The target is the glycogen synthesis protein GlgS from Enterobacteriaceae.

Target sequence: MQLVGDRSFVSSRDLDFLAFSFARMRSLGRYLCTDAITGNMDEDCRARFLRHYANCYEQLQENTKKM

Starting antibody Fv, numbered sequentially along each chain: VH: EVQLVESGGGLVQPGGSLKLSCAASGFTLSKYIVHWVRQASGKGLEWVGRIRTKSRGYATAYAASMRGRLTISRDDSKNTAFLQMNSLKSDDTAMYYCVIPSSFAKQQWGQGTLVTVSS VL: DIVMTQSPLSLSVTPGEPASISCRSSQSVELAPGINLLEWYLQKPGQSPQPLIYLASRRVSGVPDRFSGSGSGTDFTLKIIRVEAEDAGTYYCMQILRAVHTFGQGTRLEIK

Co-folded model of the target and the binder:
């Protein structure tokens, strides 16, 4: 994995928070297209965001799902 | 060292064309979206357009003022992106930068290449 | 395209004093509650722009904590608590909510 100039100015905590926020919105019935966030990300950041988003959404579905 | 170097600027007459290059060194350009931004002398910054990666279909977007006159392309095997400009007008005179974001914020800027459109 | 309007366009500040720059957008740049796709940049004389703030309020790594961003929706502010000589330059806001990004017209900060 190569970052441009060893200069990752955006914290991974912020990326993970955004991914969780998208997952939470979706779990509450509001699907936001991830392209608005990922559309300007490099491949590695995009992959991290989408993985965390999917994991958060699955966890939230298990916690709130009714049978 | 990580660098972006623009080239291909110069003097051109109105109605003419130029192709700008953005050569990356020290990292693999194919992982990154490439943006173009310009700045006329003594004026503010203007976003021109961007091209996404291969996995995103090389999708482009352009500022409304530039649509129909520009084509952004890339050759990942040459670690280079391009801005083809046609039907140039005097108000296209500006310094042109290629820019690579690291996420949301644009982190790596080239030094710029000057385009002068003079009648 | 979303139009970004900055005020003031020029600002002169004594070292050690605060500075405040406003940015308004023609449409909301809030993607979701608490998520505003608004960035701030500083362009020092003779240099390429450098990022300062992302997501309206998050400092880019290495940016001094005297810089702070705030606001939501259509109304945003960049504040510098105690201006230093190296803060001189032109400040731009930029929205990245839409595929077409747009900058504000810039605010030139001079140090007295």
């Amino acid at each position: 994995m190569q970052l441009v100039g060893d200069r990752s100015f955006v914290s991974s905590r912020d990326l993970d928070f955004l991914a969780f926020s998208f997952a939470r919105m979706r779990s509450l019935g509001r699907y936001l297209c991830t392209d608005a966030i990922t559309g300007n990300m490099d491949e590695d950041c995009r992959a991290r965001f989408l993985r965390h988003y999917a994991n958060c959404y699955e966890q939230l579905q298990e916690n709130t799902k009714k049978m | 060292e990580v660098q972006l170097v623009e080239s291909g600027g110069g003097l051109v007459q109105p109605g003419g064309s130029l192709k700008l290059s953005c050569a990356a060194s020290g990292f693999t350009l194919s992982k990154y979206i490439v943006h173009w931004v310009r700045q006329a002398s003594g004026k503010g910054l203007e976003w021109v357009g961007r091209i996404r990666t291969k996995s995103r279909g090389y999708a482009t977007a352009y500022a409304a003022s530039m649509r129909g006159r520009l084509t952004i392309s890339r050759d990942d095997s040459k670690n280079t992106a391009f801005l083809q400009m046609n039907s140039l007008k005097s108000d296209d005179t500006a310094m042109y930068y290629c820019v690579i974001p690291s996420s949301f914020a644009k982190q790596q800027w080239g030094q710029g290449t000057l385009v002068t459109v003079s009648s | 395209d979303i139009v970004m309007t900055q005020s003031p366009l020029s600002l002169s500040v004594t070292p050690g004093e605060p500075a405040s720059i406003s940015c308004r957008s023609s449409q909301s740049v809030e993607l979701a509650p608490g998520i505003n796709l608004l960035e701030w940049y500083l362009q020092k004389p003779g240099q390429s722009p450098q990022p300062l703030i992302y997501l309206a309020s998050r400092r880019v790594s290495g940016v001094p904590d005297r810089f702070s961003g705030s606001g939501s929706g259509t109304d945003f502010t960049l504040k510098i608590i105690r201006v230093e000589a190296e803060d001189a330059g032109t400040y731009y806001c930029m929205q990245i909510l839409r595929a077409v990004h747009t900058f504000g017209q810039g605010t030139r900060l001079e140090i007295k």

All structures and binding outcomes described here are computational predictions, and none has been measured.

## Round 1: Heavy 32

Changing Y to V at heavy position 32, in CDR-H1, lowers predicted affinity. The tyrosine lies against target V4 and D42 and hydrogen bonds to the backbone of target V4. The variant cannot be placed reliably on the target, so the explanation is an inference: valine is short and nonpolar, and probably replaces neither the ring's reach nor its hydrogen bond. The starting design remains the parent, the best design so far.

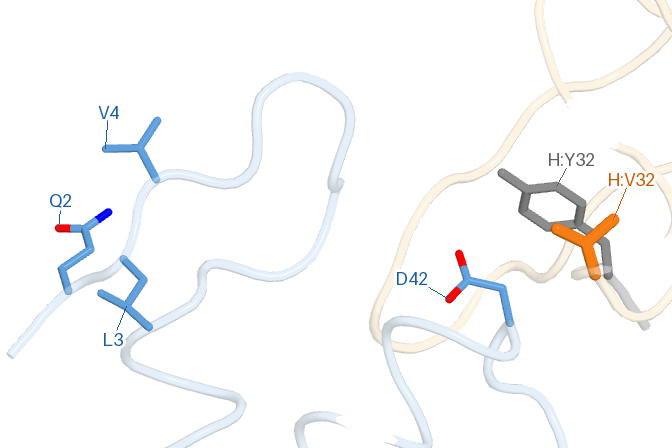
Y to V at heavy 32 near target V4 and D42, with the old side chain in gray, the new one in orange and target residues in blue. In every panel, a dashed line is a polar contact in that particular model; some don't hold up in repeat predictions, and the text doesn't count them.

## Round 2: Light 54

The substitution of Y to L at light position 54 is computed to be unfavorable. Although it belongs to the framework, this tyrosine covers target V10 and D14 and hydrogen bonds to target D14 and the backbone of target S11. No dependable model of the new complex emerges. Leucine offers hydrophobic surface but no polar group, which likely makes it a poor neighbor for the aspartate. The tyrosine stays.

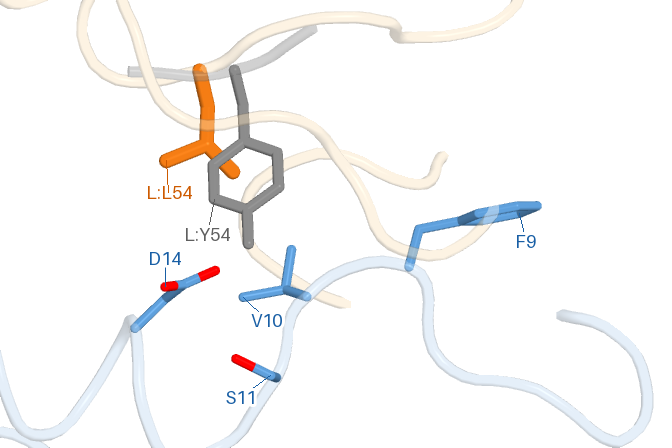
Y to L at light 54, with target F9, V10, S11 and D14.

## Round 3: Heavy 31

With K to E at heavy position 31, in CDR-H1, predicted affinity is lower. The lysine forms a salt bridge with target D44, while its backbone hydrogen bonds to that of target E43. The variant's binding geometry is uncertain, but reversing the charge beside these acidic residues would be expected to turn attraction into repulsion. The parent is unchanged.

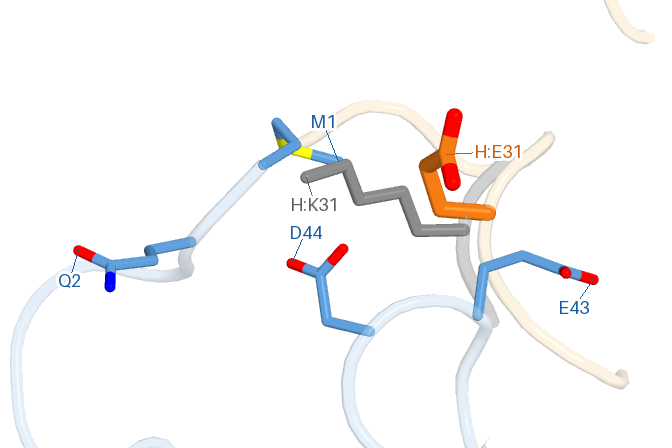
K to E at heavy 31, with target E43 and D44.

## Round 4: Light 35

Predicted affinity falls with I to W at light position 35, in CDR-L1. The isoleucine rests on L18, a hydrophobic residue in a target helix. Tryptophan is also hydrophobic, but its large, rigid ring may not fit the available space. Without a trustworthy model of the variant, crowding remains a conjecture. The isoleucine is retained.

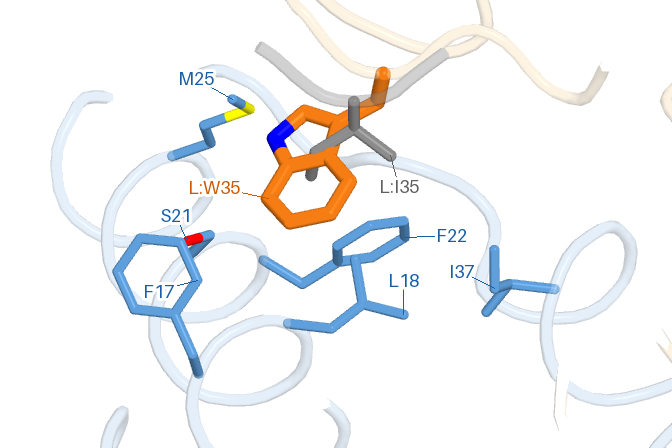
I to W at light 35, with target F17, L18, S21 and F22.

## Round 5: Heavy 32

Y to L at heavy position 32 is computed to be strongly unfavorable. The tyrosine's contacts with target V4 and D42 are again at stake, and again the variant has no well-defined placement. Leucine is longer than valine yet does not help, which suggests that the site values a flat ring or a polar group over aliphatic bulk. The substitution is discarded.

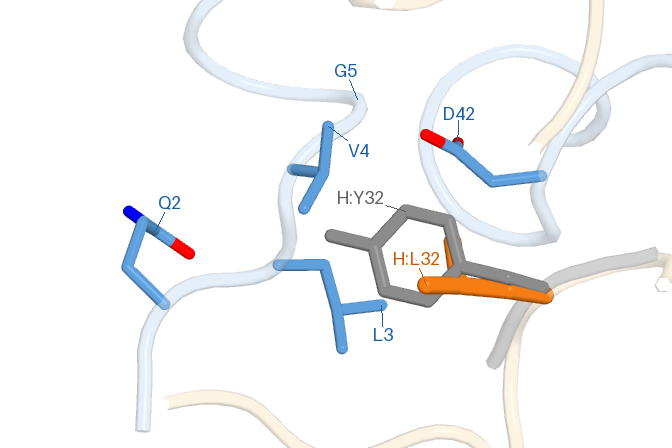
Y to L at heavy 32, with target L3, V4, G5 and D42.

## Round 6: Heavy 53 and light 101

Combining T to I at heavy position 53 with H to L at light position 101 gives lower predicted affinity. The threonine, in CDR-H2, touches and hydrogen bonds to target E43. The histidine, in CDR-L3, hydrogen bonds to target N40. Neither replacement side chain can make such a bond, so the target's polar groups may be left without partners. The new complex is too uncertain to confirm this, and either change could be responsible. Neither is kept.

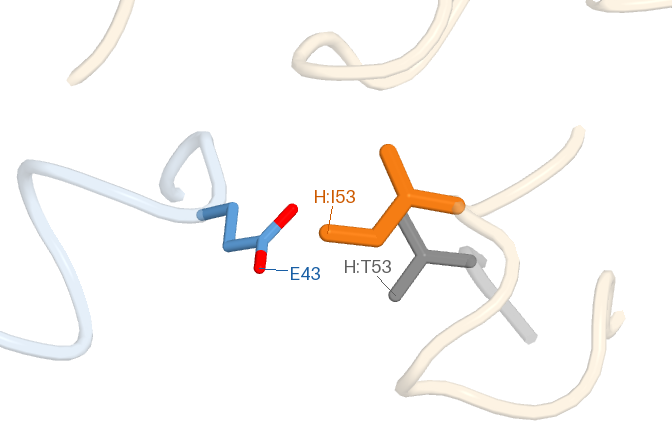
T to I at heavy 53, with target E43.

## Round 7: Heavy 101

P to R at heavy position 101, in CDR-H3, is computed to be favorable. The proline only grazes target N40, and the arginine only grazes target N40 and D42, so a direct salt bridge does not explain the gain.

The clearer changes lie nearby. Heavy S102 gains hydrogen bonds to target D42, including one between their backbones, and heavy I33 settles against target G39. Meanwhile, heavy F104 loses contact with target V10 and M41, and heavy Q107 with target F9. Removing proline's constraint may let the loop adopt a shape that pairs better with the target, and a positive charge may suit the acidic surroundings. This variant becomes the parent.

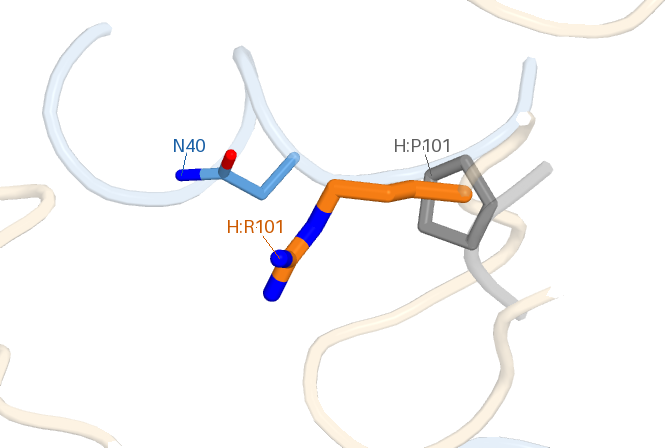
P to R at heavy 101, with target N40.

## Round 8: Light 97

Predicted affinity is essentially unchanged by L to V at light position 97, in CDR-L3. Both side chains merely brush target A36. Shortening a residue at the margin of the interface apparently removes little of value. The parent keeps its leucine.

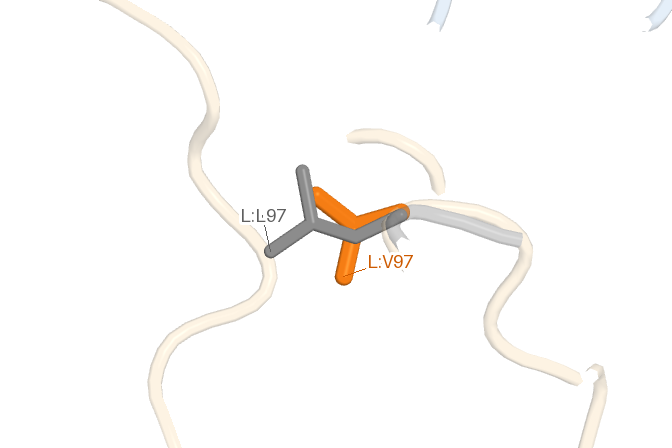
L to V at light 97, with no target residue close enough to be drawn.

## Round 9: Heavy 32 and heavy 52

Together, Y to H at heavy position 32 and R to N at heavy position 52 raise predicted affinity. The parent's tyrosine touches target V4 and D42, whereas the histidine keeps only the latter contact. In CDR-H2, the arginine's salt bridge with target D35 disappears, and the asparagine finds no consistent partner. Elsewhere, heavy K31 gains packing against target D44 and light H101 recovers its hydrogen bond to target N40, while heavy S102 loses a hydrogen bond to target D42 but keeps the backbone pairing.

Unlike valine and leucine, histidine preserves a flat, polar ring, which may be why it is accommodated. Still, the substituted residues lose contacts, so their own interactions do not explain the improvement, and neither can be credited alone. Both are carried into the new parent.

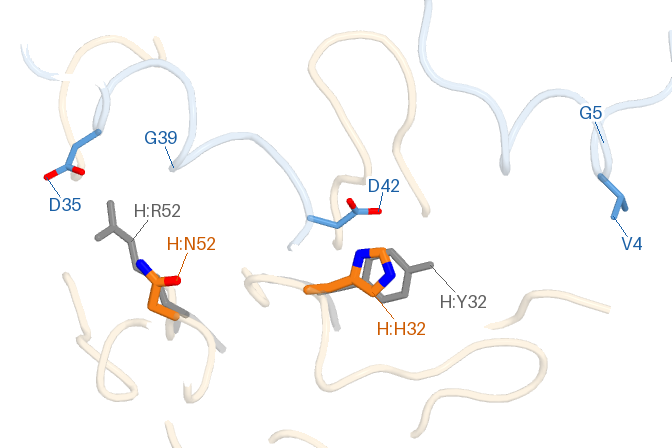
Y to H at heavy 32 and R to N at heavy 52, with target V4, D35, G39 and D42.

## Round 10: Heavy 33 and light 32

Pairing I to V at heavy position 33 with A to L at light position 32 leaves predicted affinity about the same. The heavy CDR-H1 residue trades contact with target G39 for target N40. In CDR-L1, the alanine scarcely reaches target L32, while the leucine lies against target S21, F22, M25 and L32.

Heavy H35 and R50 gain hydrogen bonds to target N40 and G39, respectively. However, heavy F104 and light I96 lose packing on target N40, as does heavy K31 on target D44. Gains and losses may cancel, so a wider contact surface need not mean higher predicted affinity. The parent stands.

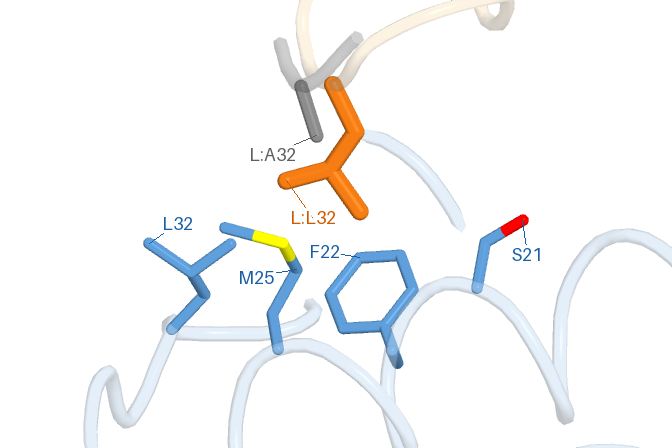
A to L at light 32, with target S21, F22, M25 and L32.

## Round 11: Heavy 106 and light 31

K to I at heavy position 106, made with L to I at light position 31, is computed to be unfavorable. The CDR-H3 lysine lies against target F9, but its replacement makes no lasting contact. In CDR-L1, leucine and isoleucine both touch target F22, A36 and I37. The antibody shifts, gaining CDR-H2 hydrogen bonds to target T38 and R46 while heavy F104 loses target N40. Lysine's long, flexible chain may reach the aromatic ring better than a branched one, although its role is not isolated. Both substitutions are dropped.

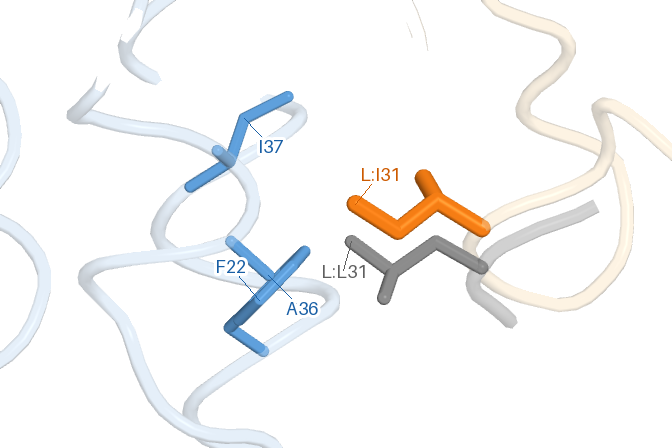
L to I at light 31, with target F22, A36 and I37.

## Round 12: Heavy 106 and light 96

Predicted affinity is lower for K to L at heavy position 106 plus I to N at light position 96. Like isoleucine, leucine fails to maintain the lysine's contact with target F9. In CDR-L3, asparagine preserves the backbone hydrogen bond to target N40 but loses the isoleucine's packing there. The antibody moves, and heavy S102 no longer pairs with the backbone of target D42. The repeated loss at target F9 suggests a role for the lysine, though each test includes another change. The parent is retained.

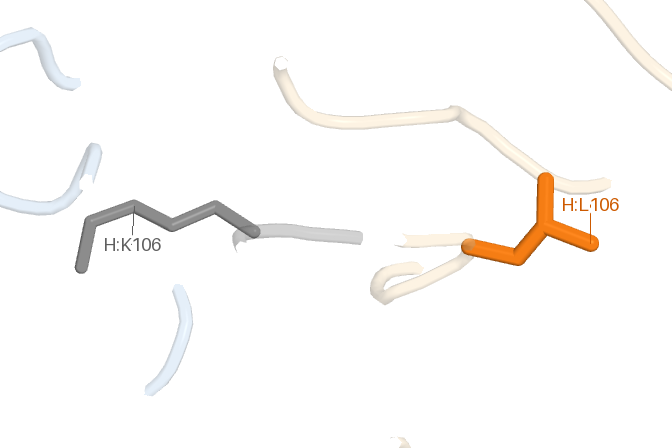
K to L at heavy 106, with the old binder laid onto the new pose and no target residue close enough to be drawn.

## Round 13: Heavy 31 and light 35

The combination of K to R at heavy position 31 and I to N at light position 35 sharply lowers predicted affinity. Arginine keeps the salt bridge with target D44 and the backbone bond to target E43, losing only the packing on target D44. The light isoleucine, which in this parent covers target F17, L18, S21 and F22, gives way to an asparagine that touches target L18 and hydrogen bonds to target S21. The antibody also changes position.

Placing a polar amide on a largely hydrophobic patch is the likelier cause, though the arginine may contribute. Together with the tryptophan result, this suggests that light 35 prefers a medium-sized hydrophobic residue. Neither change is adopted.

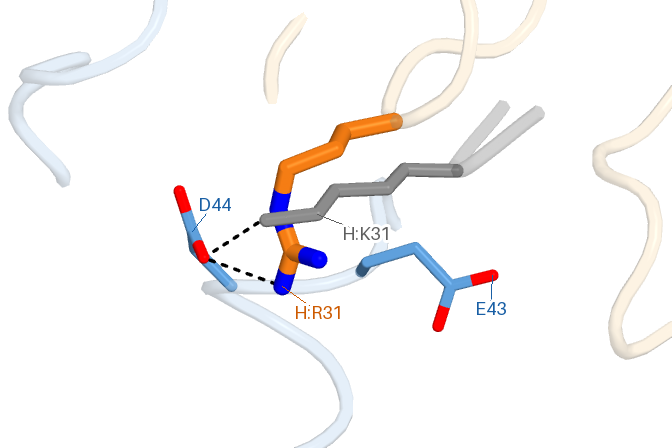
K to R at heavy 31, with target E43 and D44.

## Round 14: Heavy 102 and light 37

S to T at heavy position 102 and L to F at light position 37 are jointly computed to be very unfavorable. The serine's backbone bond to target D42 is lost, and the threonine only skims target D42 and C45. In CDR-L1, the leucine's contact with target A36 is exchanged for a phenylalanine contact with target I37. Both replacements add bulk, and either might force the accompanying shift of the antibody, which separates heavy F104 from target N40. The parent stays as it is.

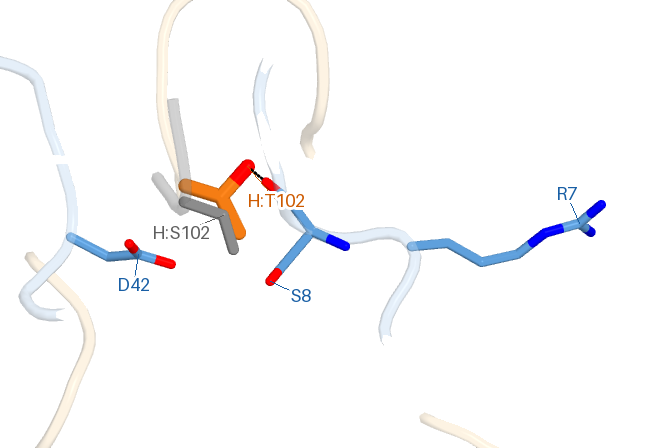
S to T at heavy 102, with target R7, S8 and D42.

## Round 15: Heavy 56 and light 96

Predicted affinity is much lower with R to E at heavy position 56 and I to R at light position 96. The CDR-H2 arginine forms a salt bridge with target D35, despite lying near the like charge of target R46. The light isoleucine fits against target N40 and hydrogen bonds to it through the backbone. The variant yields no credible arrangement. Glutamate could repel target D35, and a long, charged arginine could crowd target N40, but these effects cannot be separated. The pair is set aside.

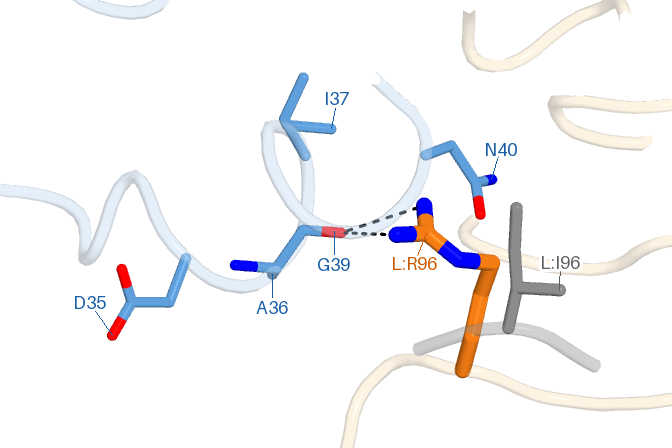
I to R at light 96, with target D35, A36, I37, G39 and N40.

## Round 16: Heavy 103

S to R at heavy position 103, in CDR-H3, causes a large fall in predicted affinity. The serine sits against target V10, while the arginine makes only glancing contact with target N40 and C45. The antibody is displaced, and heavy K31, F104 and K106 lose packing on target D44, N40 and F9, respectively. The site probably lacks room for a long, charged side chain, so the serine stays.

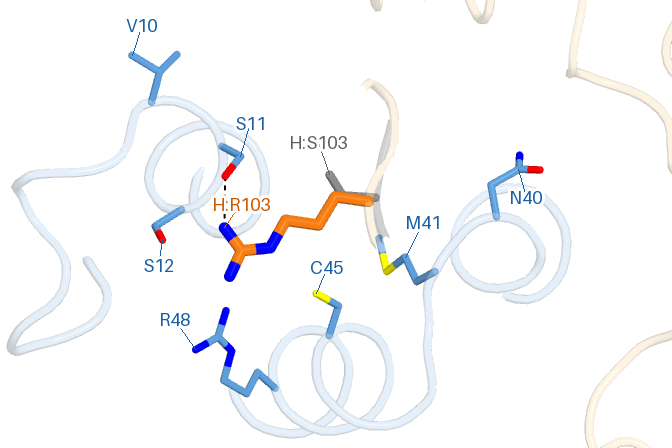
S to R at heavy 103, with target V10, N40, M41 and C45.

## The resulting design

The best design is the parent established in round 9. It carries P to R at heavy position 101, Y to H at heavy position 32 and R to N at heavy position 52. Its predicted affinity is much higher than that of the starting design, and its interface is modelled with moderate confidence.

Final sequence: VH: EVQLVESGGGLVQPGGSLKLSCAASGFTLSKHIVHWVRQASGKGLEWVGRINTKSRGYATAYAASMRGRLTISRDDSKNTAFLQMNSLKSDDTAMYYCVIRSSFAKQQWGQGTLVTVSS VL: DIVMTQSPLSLSVTPGEPASISCRSSQSVELAPGINLLEWYLQKPGQSPQPLIYLASRRVSGVPDRFSGSGSGTDFTLKIIRVEAEDAGTYYCMQILRAVHTFGQGTRLEIK

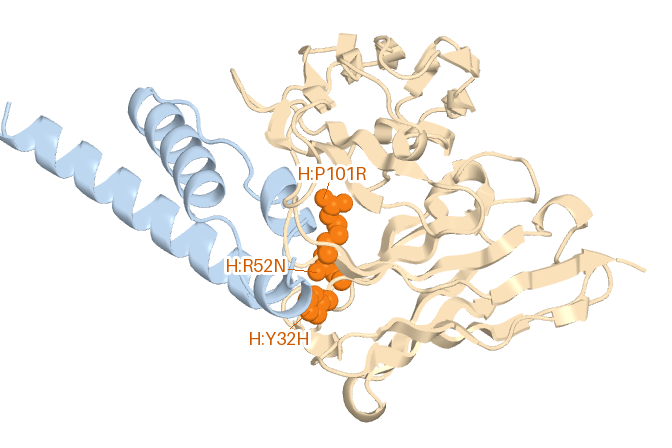
The whole final complex, with the target in pale blue, the binder in pale orange and side chains that differ from the start as orange spheres.

## What the predictions favor

Along target N40 to D44, the predictions favor polar and positive partners: lysine at heavy 31, a polar ring at heavy 32, and hydrogen-bonding side chains at heavy 53, heavy 55 and light 101. Small serines at heavy 102 and 103 suit the close approach to target D42 and V10, and arginine is preferred to proline at heavy 101. Heavy R56 pairs with target D35, while light Y54 and R58 serve target D14.

The target's hydrophobic surface at F17, L18, F22, A36 and I37 is met by heavy F104 and medium-sized aliphatic residues at light 31, 35 and 37. Light I96 covers target N40, and heavy K106 reaches target F9. Several of these preferences rest on paired substitutions or modelled contacts alone.

The predictions argue against negative charge beside the target's acidic residues, aliphatic replacements for hydrogen-bonding side chains, polar residues on the hydrophobic patch, and extra bulk where the fit is already close.